# Mutating a nanobody against a Mycoplasmatota lipoyl-binding domain

The target was a lipoyl-binding domain-containing protein from Mycoplasmatota.

Target sequence (possibly a single domain): MKLYKINVNGKSYEVEVESIEEIESKPVLKKQEPKEESKTNVLAPMQGKITTLNVKVGTTVKKGDVLMVLEAMKLENDILCPVDGYVRQLLIKENDQVEINQLMLVIG

Starting nanobody, numbered sequentially along the chain: QVQLQESGGGLVQAGGSLRLSCAASGNSISGFLVGWYRQAPGKEREFVAGIKRDRTGYADSVKGRFTISRDNAKNTVYLQMNSLKPEDTAVYYCAALDFGYYKPYWGQGTQVTVSS

Modelled complex:
Amino acid sequence: MKLYKINVNGKSYEVEVESIEEIESKPVLKKQEPKEESKTNVLAPMQGKITTLNVKVGTTVKKGDVLMVLEAMKLENDILCPVDGYVRQLLIKENDQVEINQLMLVIG
Amino acid sequence: QVQLQESGGGLVQAGGSLRLSCAASGNSISGFLVGWYRQAPGKEREFVAGIKRDRTGYADSVKGRFTISRDNAKNTVYLQMNSLKPEDTAVYYCAALDFGYYKPYWGQGTQVTVSS
């Protein structure tokens, strides 16, 4: 006869078991979470002017959402969200001029 | 990968015409933002004309004289330059941008010289 003490939601139970099969499981507690390395920078792909800005700091976004409209080559171009997340930093405003590779926002 | 090759440059008298071609290889550029820039000696590179699908845009200095067009079957963008002036003298560069990749592709340039 084998008795096991099990704690569920802060309550202790004693359980009598007839047989036990050992199951390999990972120690899942203590985990570590990736930190800031999960953020994604959105850079200007071309020099131009931001004509529409659809997001602000804290906006929840999904991959494919139109974050802003960049006028480049005298034509409007949608800047699509590359990943799911939310806007952590916003470094540009409507009507700003941007240069190629300028950081525009950070998604986390 | 996309590679761009400009052609059609040369020497022409003022008032004349040239047609530049930007032929793309590697992948189709039919959905790209494609345009022409130019750089004269001692000046900054400046925008000339752009095309995306069926929409076009022009720098004010070339409106009415230059026409940009696209032939998707040939994977080529053209710049028809009419009523050329000496100030149009420059190296003309083709640029193509797929916003999914966030990097423009550039050609090596073709020289246009307009003599008076």

All structures and binding effects here were computed, and only experiments could confirm them.

## Round 1: R55V, T56P, Y58W

Together, the CDR2 mutations R55V, T56P and Y58W were predicted to impair binding severely. R55 had hydrogen-bonded to the backbone of target E76, while T56 and Y58 only grazed target L75 and K74, respectively. The variant could not be placed reliably. Valine's side chain cannot hydrogen-bond and proline restricts the backbone, but no single cause could be identified. The starting sequence remained the working design.

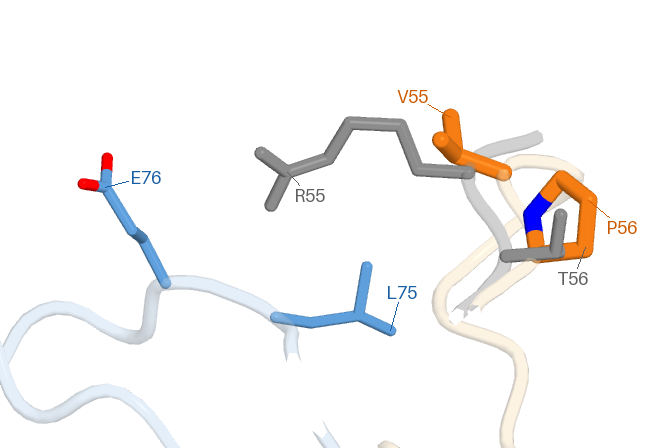
R55V and T56P overlaid on the earlier pose near target L75 and E76, with old side chains gray, new ones orange and target residues blue. Throughout, dashed lines are the polar contacts of just the one model drawn; the discussion ignores those that don't recur across predictions.

## Round 2: L33Y, Y58S

With L33Y in CDR1 and Y58S in CDR2, predicted affinity fell sharply. L33 had nestled against target A72, M73 and L75, a nonpolar patch well suited to leucine. No dependable pose emerged. Tyrosine may have been too bulky there, though Y58S could also have contributed. Both were dropped.

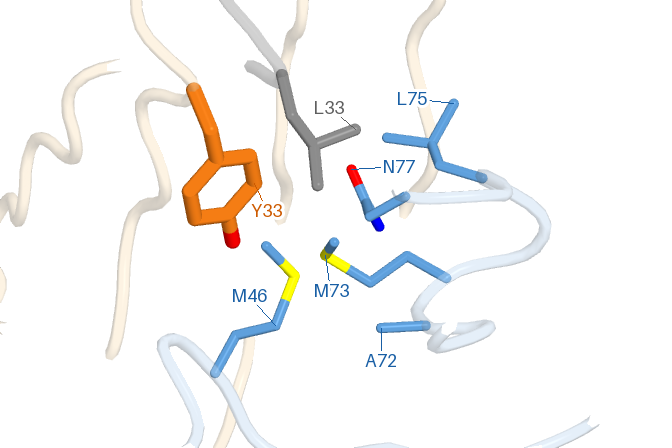
L33Y beside target M46, A72, M73, L75 and N77.

## Round 3: R55Y, G57N, F99L

Predicted binding was greatly reduced by R55Y and G57N in CDR2 plus F99L in CDR3. They replaced the arginine bonded to target E76, a glycine skimming target M73 to L75, and a ring resting on target P45, N77 and I79. The variant's placement was too uncertain to separate these effects, and none was kept.

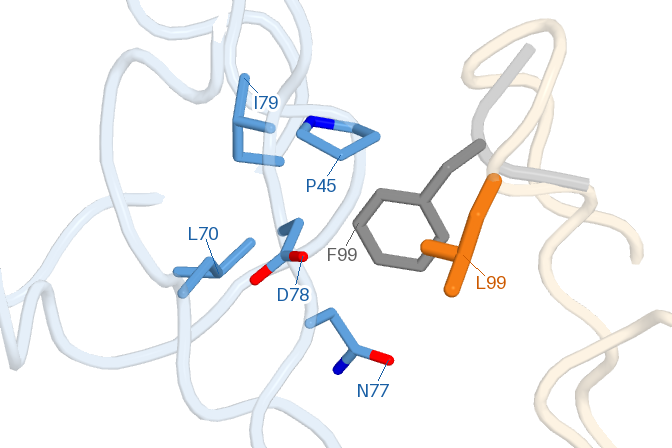
F99L near target P45, L70, N77, D78 and I79.

## Round 4: K52T

K52T alone caused a steep drop in predicted affinity. This CDR2 lysine had hydrogen-bonded to target N77, and the variant had no trustworthy pose. Threonine can hydrogen-bond too, but was probably too short to reach. K52 stayed.

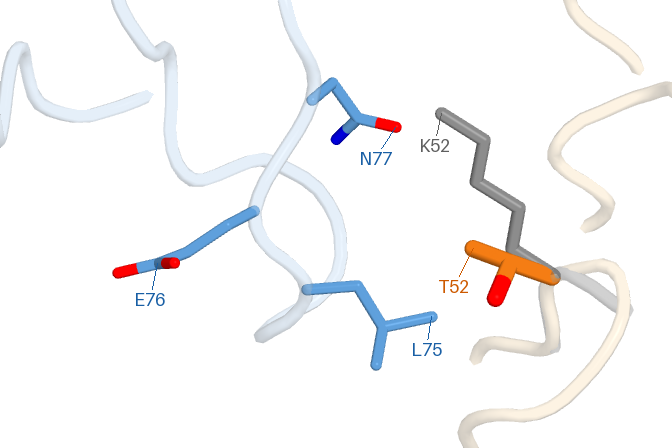
K52T overlaid on the earlier pose beside target L75, E76 and N77.

## Round 5: Y102S

Y102S, in CDR3, was predicted to improve binding. The tyrosine had leaned on target P45 and hydrogen-bonded to the backbone of target L80, whereas serine made no lasting contact. Meanwhile, binder F99 gained contact with target D78. The loop may have settled differently, but the contacts did not clearly explain the gain. Y102S joined the working design.

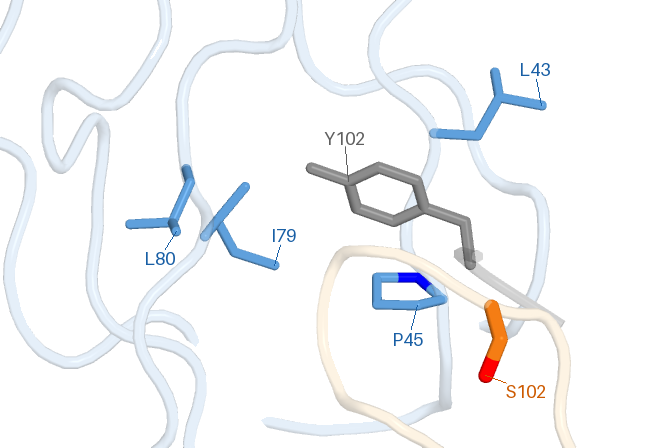
Y102S near target L43, P45, I79 and L80.

## Round 6: F99L

Predicted affinity fell with F99L on its own. The phenylalanine had spread across target P45, L70, N77, D78 and I79, but leucine reached only N77. The smaller side chain apparently covered this surface less well, so F99 was retained.

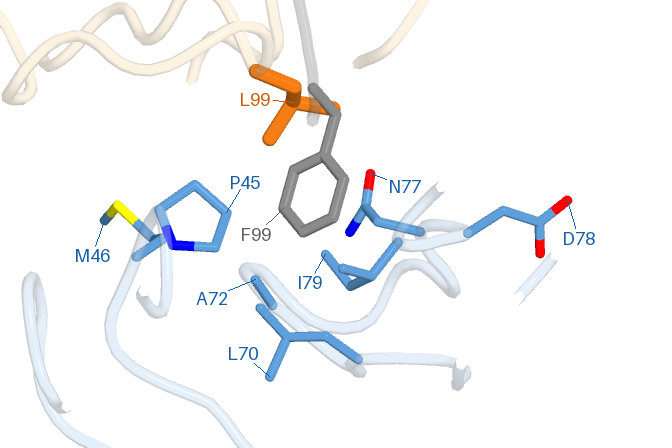
F99L with target P45, L70, N77, D78 and I79.

## Round 7: G50E, F99L

Pairing G50E in CDR2 with F99L was predicted to weaken binding drastically. G50 had lain just within reach of target M73 and L75, and the variant found no convincing pose. The setback exceeded that of F99L alone, which suggested that glutamate added a problem of its own. Neither was adopted.

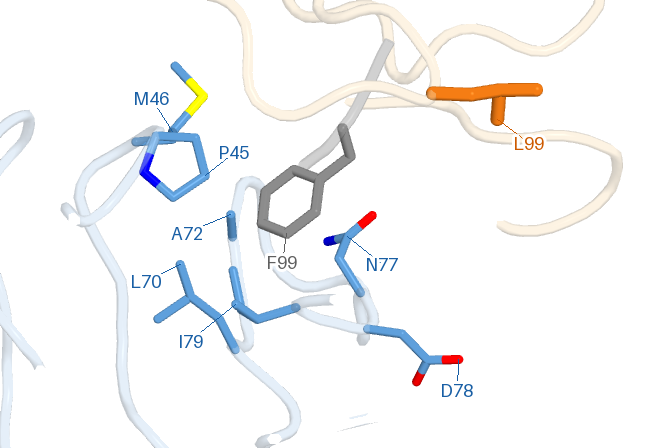
F99L overlaid on the earlier pose near target P45, L70, N77, D78 and I79.

## Round 8: G50E

G50E by itself also left predicted binding greatly reduced. Again the nanobody could not be positioned with confidence. Glycine probably left room for target M73 and L75, whereas glutamate would push bulk and a charge toward those greasy side chains. G50 stayed.

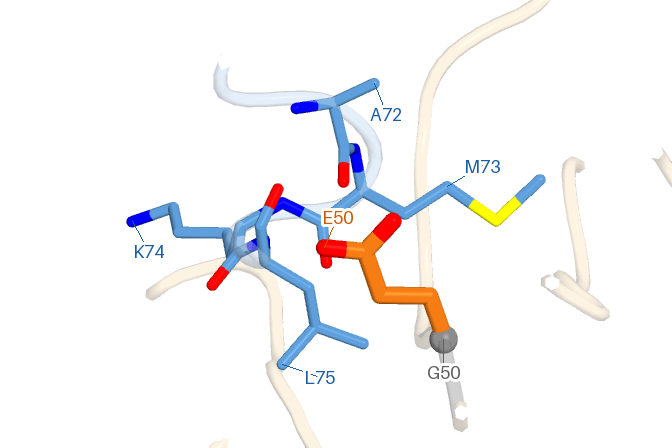
G50E overlaid on the earlier pose beside target A72, M73, K74 and L75.

## Round 9: G57A

Predicted affinity rose with G57A. The CDR2 glycine had only brushed target M73, K74 and L75, while alanine sat snugly against K74 and L75. Its methyl group plausibly filled a small gap with little risk of crowding. The working design now carried G57A and Y102S.

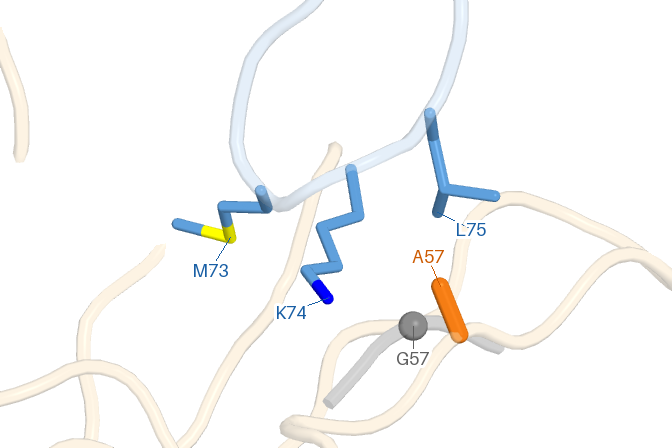
G57A beside target M73, K74 and L75.

## Round 10: F32M, S102Y

F32M in CDR1 and the reversion S102Y were predicted to impair binding heavily. Neither side chain at position 32 held a steady target contact. At 102, tyrosine merely grazed target P45, as serine had, without recovering its original hydrogen bond. Binder F99 also lost touch with target L70, but these shifts hardly accounted for so large a drop. Both mutations were discarded.

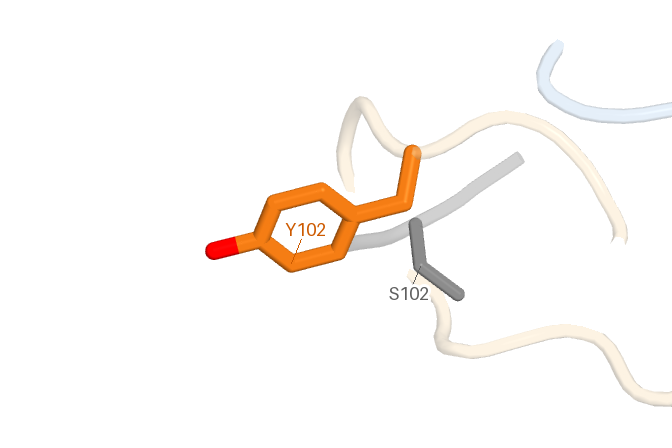
S102Y, with no target residue near enough to be drawn.

## Round 11: F32M, F99L, S102Y

The combination of F32M, F99L and S102Y lowered predicted affinity sharply. M32 again stayed off the interface, and Y102 only skimmed target L43, A44 and P45. L99 kept target P45 and N77 but gave up L70 and I79. CDR3 thus appeared loosely engaged, though the loss could not be pinned on one mutation. The working design stood.

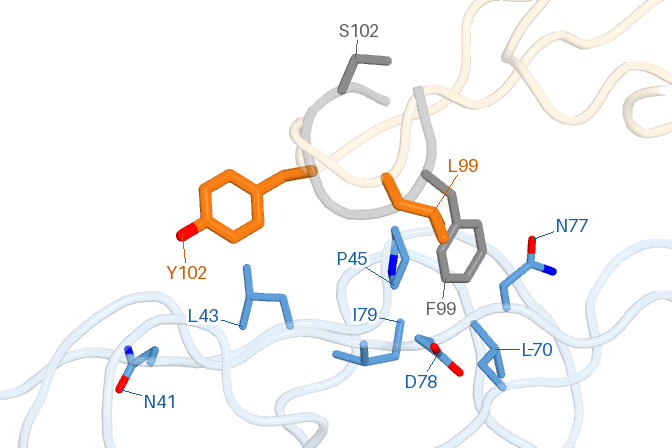
F99L and S102Y near target L43, P45, L70, N77 and I79.

## Round 12: F99L, P104L

Predicted binding was improved by F99L together with P104L, both in CDR3. L99 again shed contacts, keeping only target N77. At 104, proline had touched target I100, and leucine reached both I100 and M46. That extra hydrophobic contact may have offset the loss at 99, but P104L was never tested alone. Both entered the working design.

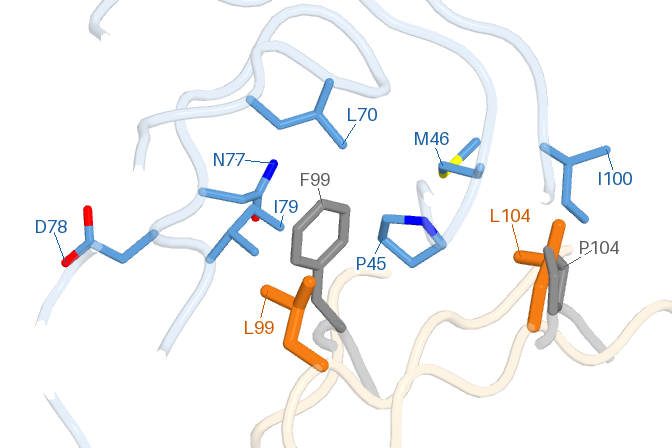
F99L and P104L with target P45, M46, N77, I79 and I100.

## Round 13: L97F

L97F, also in CDR3, was predicted to impair binding substantially. Phenylalanine met the same target residues as leucine, P45 and M46, but binder L104 lost its contact with target I100. The larger ring may have nudged its neighbor away while gaining no new partner. L97 was kept.

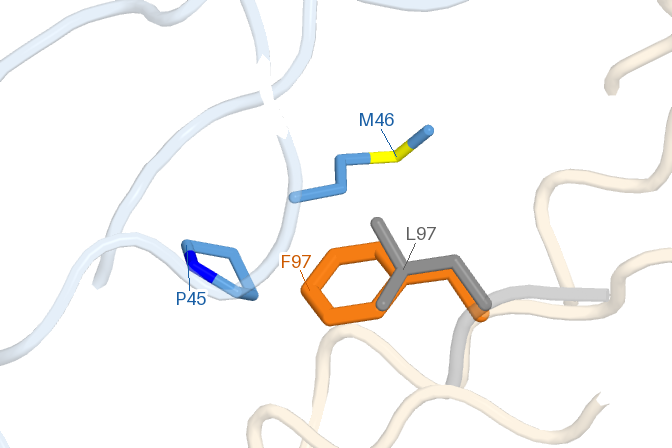
L97F against target P45 and M46.

## Round 14: A57G

The reversion A57G left predicted binding essentially unchanged. Close contact with target K74 and L75 gave way to a light touch on M73 to L75, and binder Y58 lost a backbone hydrogen bond to K74. The contacts did not explain why this cost so little, and alanine's earlier advantage may have depended on the surrounding sequence. A57 remained.

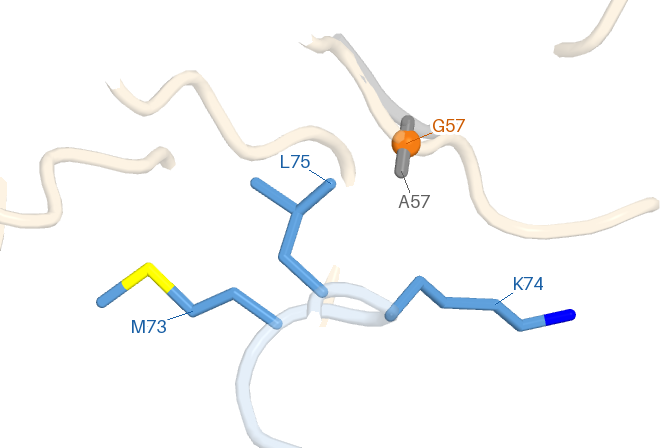
A57G beside target M73, K74 and L75.

## Round 15: F32M, Y101A, S102Y

With F32M, Y101A and S102Y, predicted affinity rose. Positions 32 and 101 had no persistent target contact before or after. Where S102 had only grazed target L43 and P45, Y102 lay against both and hydrogen-bonded to the L43 backbone.

F32M and S102Y had fared badly in rounds 10 and 11, but those variants lacked both Y101A and P104L. The altered loop may have let the tyrosine settle into place, although no mutation could be credited individually. All three were carried forward.

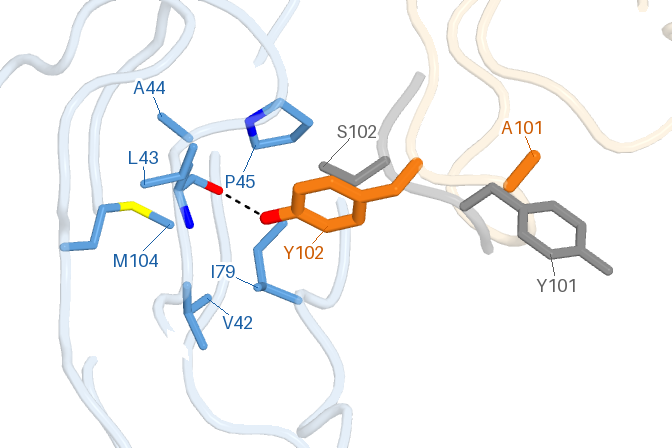
S102Y and Y101A near target V42, L43, A44, P45, I79 and M104.

## Round 16: G35P

G35P, in CDR1, brought a large fall in predicted affinity. The glycine had been in marginal contact with target M73, and the variant yielded no credible pose. Proline adds a ring and removes a backbone hydrogen-bond donor, so it may have crowded M73 or distorted the nanobody's own strand. It was rejected.

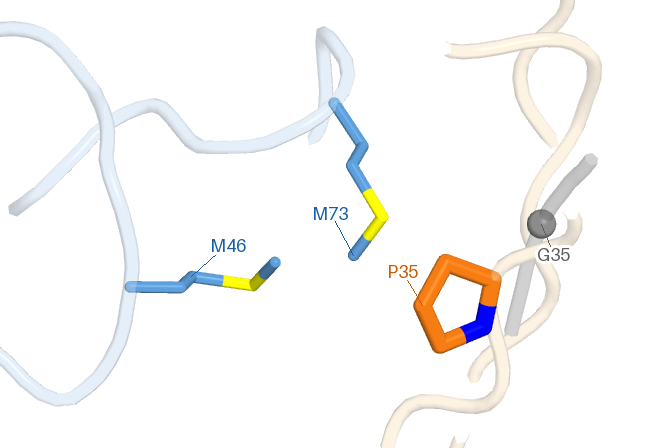
G35P near target M46 and M73.

## The final design

The best design came from round 15 and carried F32M, G57A, F99L, Y101A and P104L, with position 102 back at its original tyrosine. Its predicted binding was far better than the starting nanobody's, and its interface was modelled with confidence.

Final sequence: QVQLQESGGGLVQAGGSLRLSCAASGNSISGMLVGWYRQAPGKEREFVAGIKRDRTAYADSVKGRFTISRDNAKNTVYLQMNSLKPEDTAVYYCAALDLGAYKLYWGQGTQVTVSS

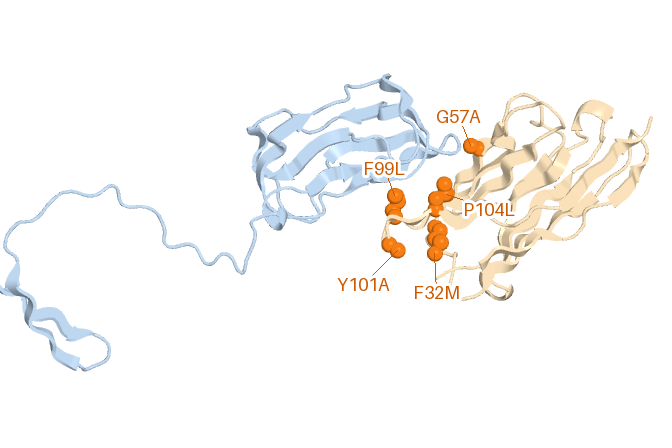
The final complex, with the target pale blue, the nanobody pale orange and side chains that differ from the start as orange spheres.

## What this target wants from a binder

The predictions favored a close, largely nonpolar fit around target A72 to L75. Binder L33 and framework Y37 and F47 surrounded target M73, with small residues nearby: glycine at 35 and 50, and alanine or glycine at 57. Polar anchors came from a long K52 side chain reaching target N77, a salt bridge from framework D60 to target K74, and a backbone hydrogen bond from Y58 to that same lysine. Y37, F47 and D60 were never varied, so their importance was inferred from contacts alone.

For CDR3, the predictions favored leucine at 97 against target P45 and M46, with a further leucine at 104 bridging target M46 and I100 in the best design. Position 99 held a hydrophobic side chain near target P45 and N77, where phenylalanine beat leucine in the direct comparison and leucine advanced only alongside P104L. Tyrosine at 102 was favored in the loop that let it reach target L43 and P45, while serine did better in the starting loop.

The predictions argued against a shorter side chain at 52, charged bulk at 50, proline at 35 and an aromatic ring at 97. Tyrosine at 33 and the other CDR2 replacements at 55 to 58 also deserved caution, though they were tested only in combinations.